The target is a TetR-like C-terminal domain-containing protein from Bacillota.

Target sequence: MLASKGAPYLGNHFIELVTYKLEDEVNVAEGVNSGLRKDAVKQFFGQAIVGLIEWWFINGMPFSPEVLAEHLGILIGRNL

Starting minibinder, 88 residues: PPPPVSFMEKLAIVLRVMFEAVHEEIAENPEAKRKLIQAAKKAAKKKNGNGKGGSHSIIDLILELLMPILGIDDPEELIEFLEDLLDQ

A model of the two together, with the target as the first chain:
Amino acid sequence: MLASKGAPYLGNHFIELVTYKLEDEVNVAEGVNSGLRKDAVKQFFGQAIVGLIEWWFINGMPFSPEVLAEHLGILIGRNL
Amino acid sequence: PPPPVSFMEKLAIVLRVMFEAVHEEIAENPEAKRKLIQAAKKAAKKKNGNGKGGSHSIIDLILELLMPILGIDDPEELIEFLEDLLDQ
Repeated sequence: MLASKGAPYLGNHFIELVTYKLEDEVNVAEGVNSGLRKDAVKQFFGQAIVGLIEWWFINGMPFSPEVLAEHLGILIGRNL
Repeated sequence: PPPPVSFMEKLAIVLRVMFEAVHEEIAENPEAKRKLIQAAKKAAKKKNGNGKGGSHSIIDLILELLMPILGIDDPEELIEFLEDLLDQ
């Protein structure tokens, strides 16, 4: 998989790791994601994580990493 | 109330490790901070090209900066380290 991209992309590996681990946390049989496609929910959360981290970094890290991690955990956890 | 999901706690720990190390490096070197932010903005604007764009280019930069801070020379070793943190 990595070789097909020509060079290791650490960010892609990290996001794939996170979305793989998220698969066990997403429930589409019941709860707030009932009836949704599991693959779409995983993709939504993966993109949200990446997007918030990138936004935070481009804007010069406007608040502490602890706050960033806390907000990500709460936002995603409320929607699992 | 915030969910006590163990995966979310582990993710928060992993994110804290990644960004705290980078943040501390930057706090001691304002020129490095400026160069890193410039490189990230440049990477975001050049995103993709042709089939193999850096859809996660800024995260690549963060992790590549993290490797020497942690004393890790092998990208696979870094991913294993992060995976171990997620599994704690």

All structures and binding outcomes here are computed predictions, and none has been checked by experiment.

Step 1 makes the replacements L82E and L86A in the binder's helix 4. Their predicted effect on binding is detrimental. Both remove a leucine, but the binder has no reliably placed pose before or after, so contacts cannot explain the result. The starting design remains the running best.

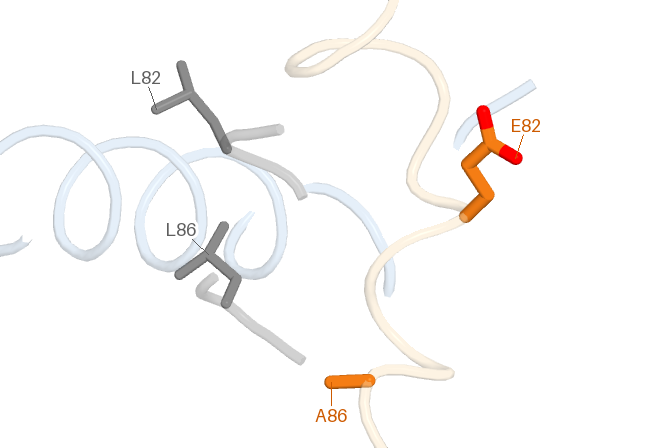
L82E and L86A, with the old binder laid onto the new pose and no target residue near enough to draw; close-ups show old side chains in gray, new ones in orange and target residues in blue. Each close-up shows one of several predicted models, with close polar atoms joined by dashes; the text counts only contacts that most of the models share.

Step 2: were the binder to take on L36Y in helix 2 and G54P in a loop, the predicted result would be better binding. A pose can now be made out, with Y36 against the target's F57, a reasonable pairing of aromatic rings. P54 makes no consistent contact, though proline may stiffen its loop. This step cannot divide the credit, and both replacements enter the running best.

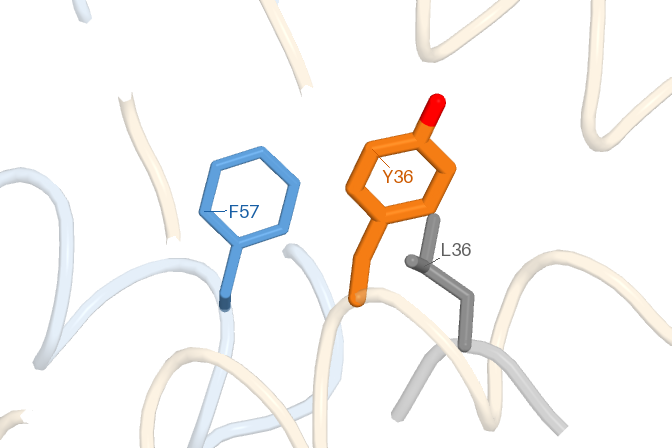
L36Y beside the target's F57.

Step 3: edited by F19L in helix 1, the binder is expected to hold the target more strongly. F19 lies against the target's I53, P65, L68, A69 and L72. L19 keeps P65 and L68 and trades the rest for W56 and F57, while the binder's F7 leaves the target's E25. Leucine may fit this hydrophobic patch more easily than a rigid ring. F19L is kept.

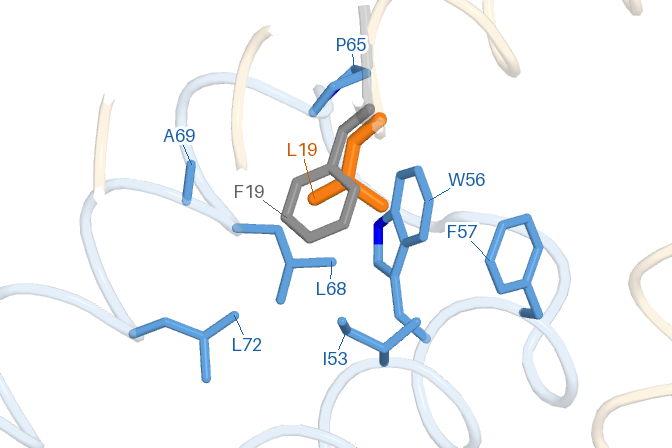
F19L among the target's I53, W56, F57, P65, L68, A69 and L72.

Step 4: as a result of D60N in helix 3, predicted affinity is neither appreciably gained nor lost. Both side chains hydrogen-bond to the backbone of the target's L10 and G11. Asparagine adds a bond to the backbone of A7 and rests on L10 instead of P8. The charge appears dispensable here, and the running best stays as it is.

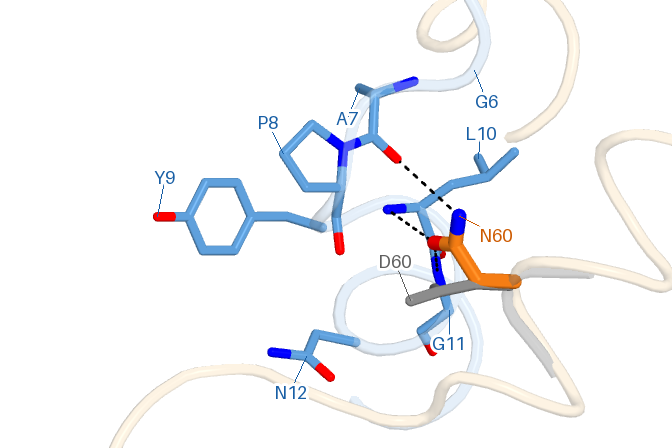
D60N beside the target's stretch from G6 to N12.

Step 5: introduced into helix 1, L11E is a large setback for modelled binding. Glutamate touches the target's V18 as leucine does, but putting a charge against a hydrophobic side chain is probably costly. The binder's L15, V22 and A40 lose the target's L72, F57 and E54, respectively. Its F7 gains the target's I76 and its H23 gains M61, while its E20 comes near the like-charged target residue E66. The replacement is dropped.

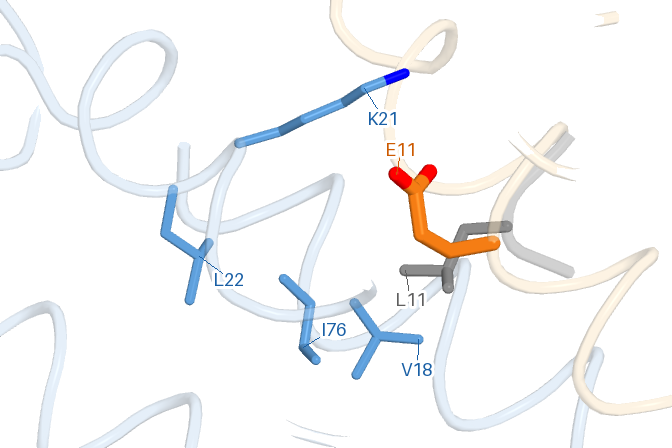
L11E with the target's V18, K21, L22 and I76.

Step 6 combines L11F in helix 1, I58F in helix 3, and E76D and I79M in helix 4. The thing to know about this set is that it weakens the predicted interaction. F11 extends beyond the target's V18 to F14 and I49, and F58 beyond F57 to I53 and E54. M79 keeps the target's L10, H13 and F14, and position 76 has no stable partner either way. The binder's L15 loses the target's F14 and its L19 loses W56, though other contacts form. The added rings may crowd their neighbors, but no single replacement can be blamed, and none is kept.

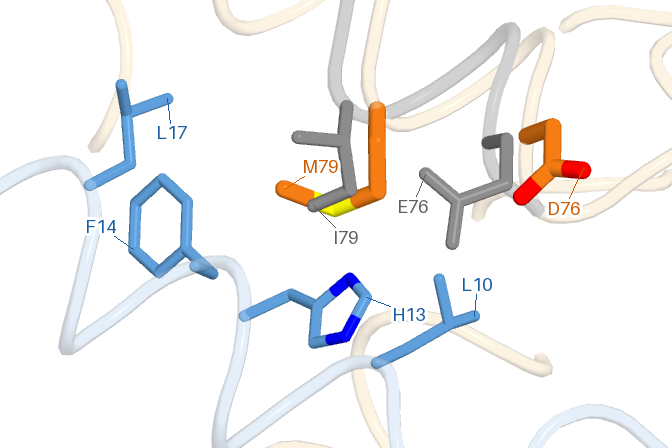
I79M and E76D, with the target's L10, H13, F14 and L17.

Step 7 tries L11I, and its effect on computed binding is unfavorable. Isoleucine still touches the target's V18, and the binder's F7, M8 and L15 even gain the target's E25, G77 and I49, respectively. The contacts do not explain the loss. Shape may matter as well as hydrophobicity, since isoleucine branches closer to the backbone. L11 stays.

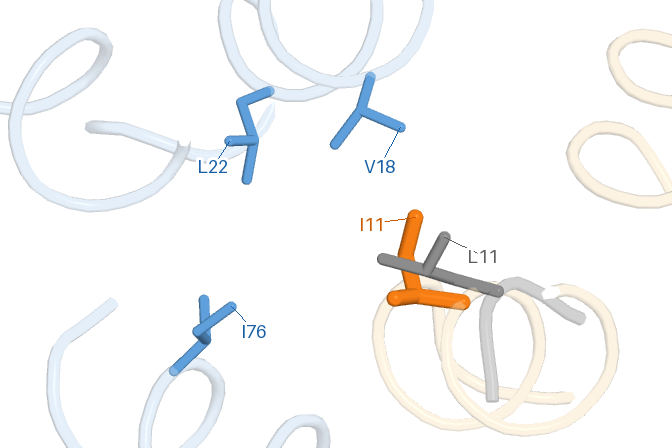
L11I with the target's V18, L22 and I76.

Step 8: were the binder to take on V14Y in helix 1, the predicted result would be a large loss of binding. Valine sits against the target's F14, whereas tyrosine finds no lasting contact. The binder's L15 also loses that ring, although its F7 gains the target's E25. Tyrosine is probably too bulky for this spot, and V14 is retained.

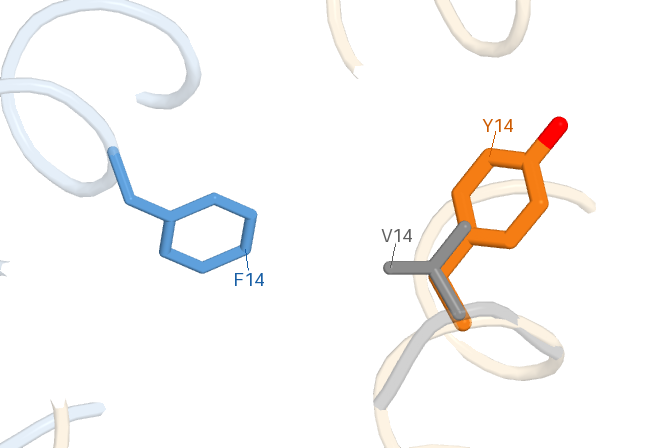
V14Y near the target's F14.

Step 9: with M8I in helix 1, the binder is predicted to bind more strongly. Both residues meet the target's G73 and L80, with isoleucine touching G77 in place of I76. The binder's F7, L15 and L19 gain the target's E25, I49 and I53, respectively. A compact hydrophobic side chain may settle well on the shallow surface that glycines leave in a helix. M8I joins the running best.

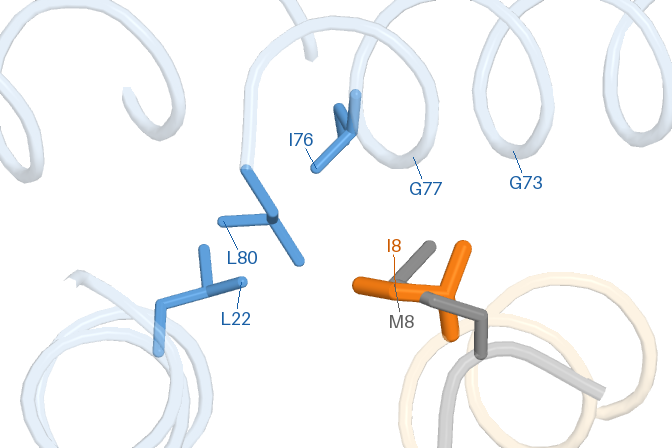
M8I with the target's L22, G73, I76, G77 and L80.

Step 10 brings P2A in the opening loop, A40R in helix 2, and I59M and D60N in helix 3. As a result, predicted affinity is gained. A2, like the proline, has no regular partner. R40 gives up the target's E54 but keeps I58 and hydrogen-bonds to its backbone. M59 keeps the target's G11 and F14, adds V50 and E54, and bonds to E54 through its own backbone. N60 extends the backbone bonding from the target's L10 and G11 to A7 and P8.

Elsewhere, the binder's Y36 bonds to the backbone of the target's F57, and its V14 loses the target's F14, among other shifts. D60N was neutral alone, which hints that the gain involves the other replacements without singling one out. All four are carried forward.

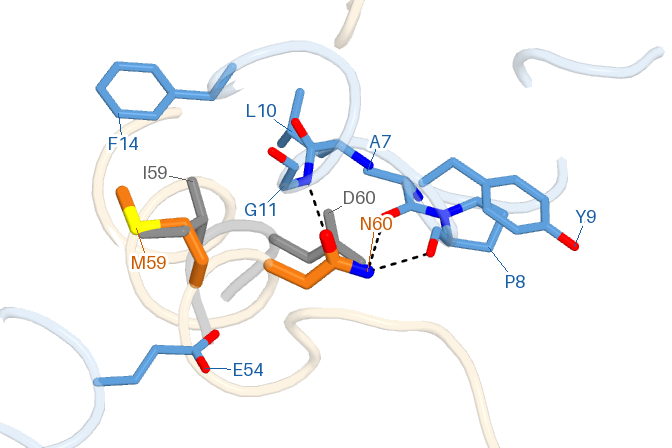
D60N and I59M with the target's A7 to G11, F14 and E54.

Step 11: introduced together into helix 1, L19V and E20A are a large setback for predicted binding. Position 19 exchanges the target's I53 and L68 for W56 and P65. A20 keeps the target's P65 and removes the like-charge pairing with E66, while the binder's I58 loses its backbone bond to the target's E54. Valine may be too short to fill the patch, though its effect is not isolated. Both replacements are discarded.

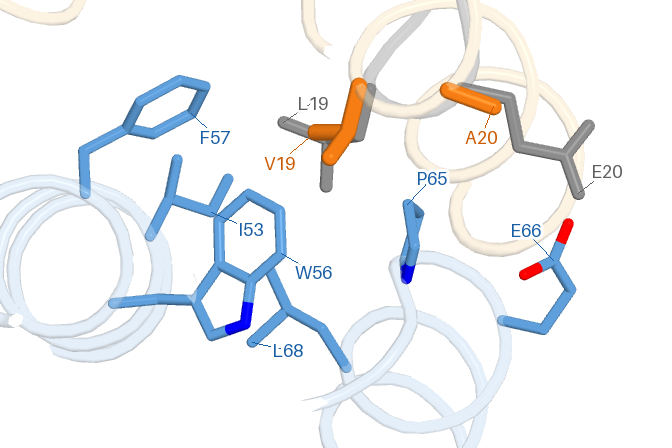
L19V and E20A with the target's I53, W56, F57, P65, E66 and L68.

Step 12 makes I58A and P68D in helix 3. The thing to know about this pair is that it strengthens the modelled interaction. A58 lets go of the target's F57 and I58 but stays against E54 and keeps its backbone bond there. D68 only grazes the target's M1, where proline had no steady partner. The binder's L19 and R40 gain the target's P65 and G60, respectively, and its I79 loses F14. Less bulk at 58 or removal of a helical proline could each help. Both are kept.

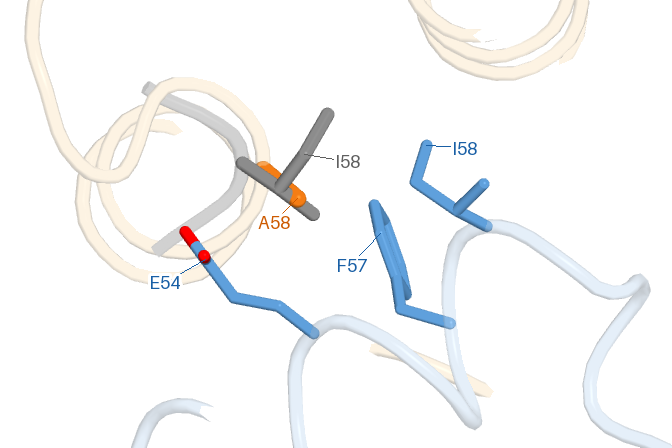
I58A with the target's E54, F57 and I58.

Step 13 tries E20S, H23A and E28N in helix 1 with L82I in helix 4. The predicted effect on binding is about neutral. S20 replaces the repulsion from the target's E66 with a hydrogen bond, and I82 reaches the target's L17 as well as F14. However, A23 only brushes the target's M61 and P65, where histidine rested, and the binder's L15 and L19 lose F14 and P65, respectively. Position 28 remains without a consistent contact. Gains and losses may cancel, and the running best is unchanged.

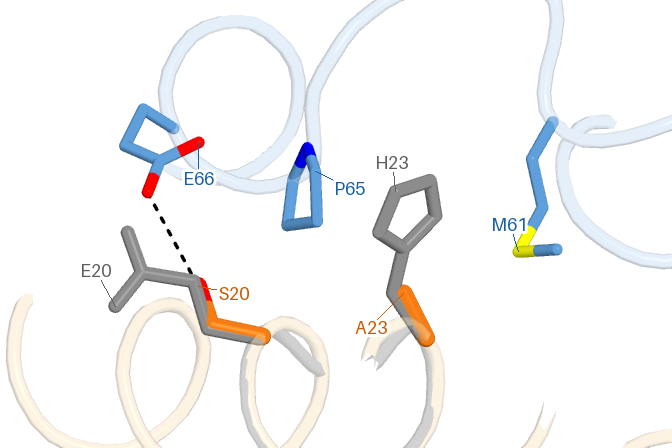
E20S and H23A with the target's M61, P65 and E66.

Step 14: were the binder to take on I8V and M59S, the expected result would be weaker binding. V8 keeps the target's G73 and I76 but falls short of L80. S59 adds a hydrogen bond to the target's E54 but gives up G11, F14 and V50. The binder's H56 also loses V50, and its A58 loses the backbone bond to E54. The new bond probably cannot repay the lost hydrophobic coverage. Neither replacement is kept.

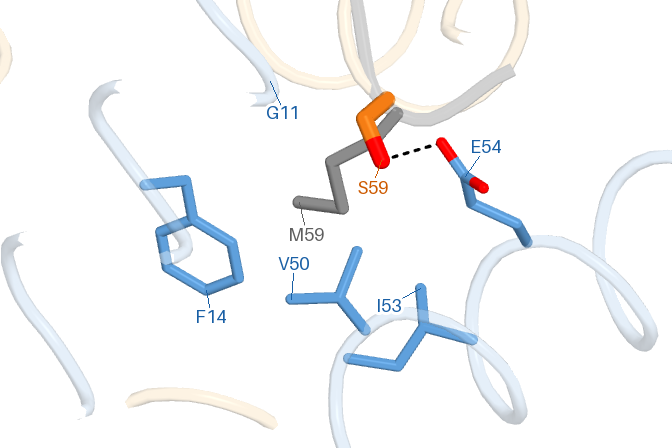
M59S with the target's G11, F14, V50, I53 and E54.

Step 15: edited by H23A, A43I in helix 2, and S57A and E64K in helix 3, the binder is predicted to bind about as strongly. A23 again loosens contact with the target's M61 and P65, while position 43 stays on I58 and position 57 still skims E54. K64 leaves the target's A7 and grazes L10, and the binder's L19 loses the target's L68. These positions seem tolerant, at least in combination. The running best stands.

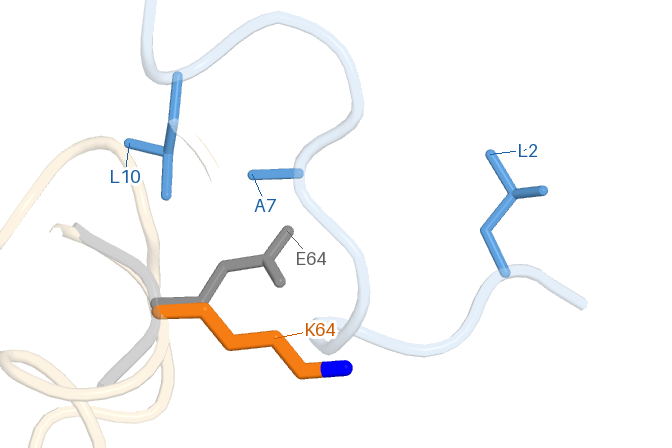
E64K with the target's L2, A7 and L10.

Step 16: as a result of Y36L, predicted affinity is lost. Tyrosine lies against the target's F57 and M61 and hydrogen-bonds to the backbone of F57 and G60. Leucine retains only the packing on F57. This reversal isolates position 36 and suggests that tyrosine's reach and hydroxyl both help. Y36 stays.

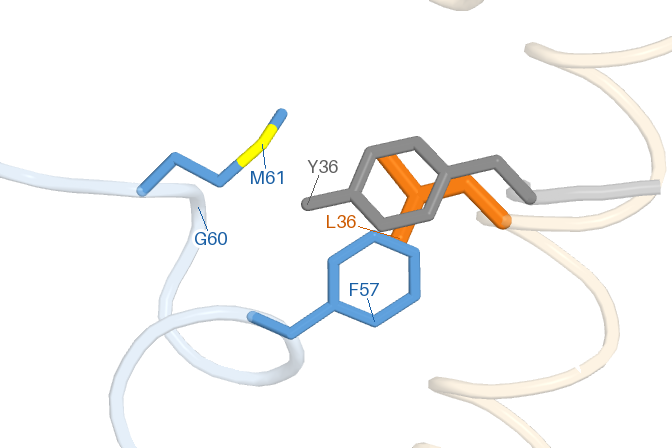
Y36L with the target's F57, G60 and M61.

The overall best is the design from step 12, carrying P2A, M8I, F19L, L36Y, A40R, G54P, I58A, I59M, D60N and P68D. It has a confidently modelled interface and is predicted to bind far better than the start.

Final sequence: PAPPVSFIEKLAIVLRVMLEAVHEEIAENPEAKRKYIQARKKAAKKKNGNGKGPSHSAMNLILELLMDILGIDDPEELIEFLEDLLDQ

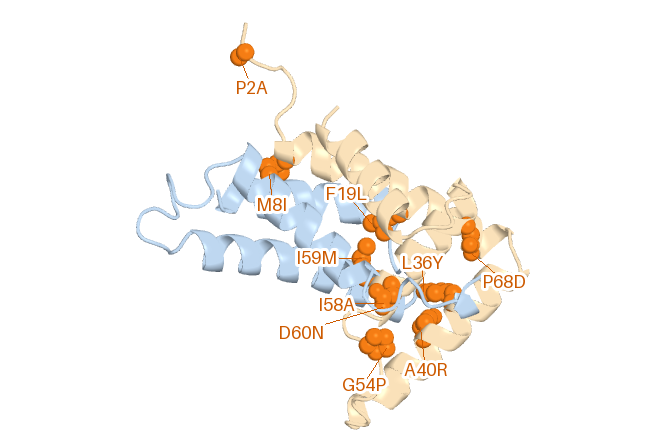
The final complex, with the target in pale blue, the binder in pale orange and side chains that differ from the start as orange spheres.

For this target, the predictions favor closely fitted hydrophobic side chains along the binder's helix 1: isoleucine at 8 against the target's G73, I76 and L80, leucine at 11 against V18, and leucine at 19 against I53, W56, P65 and L68. They also favor tyrosine at 36, which both packs and bonds to the backbone around the target's F57 and G60.

With less certainty, since these arrived in groups, they favor arginine at 40 by the target's I58, alanine at 58 by E54, and methionine at 59 across F14 and V50. Either aspartate or asparagine at 60 can bond to the target's backbone at L10 and G11. The binder's helix 4 adds hydrophobic contacts with the target's L10, F14 and L17, and a salt bridge from its D87 to the target's K21.

The predictions argue against glutamate or isoleucine at binder position 11, a bulky ring at 14, phenylalanine at 19 and leucine at 36. More tentatively, they discourage shortening the side chains at 8, 19 and 59 or adding rings at 11 and 58. Extra contacts alone are no assurance of better predicted binding.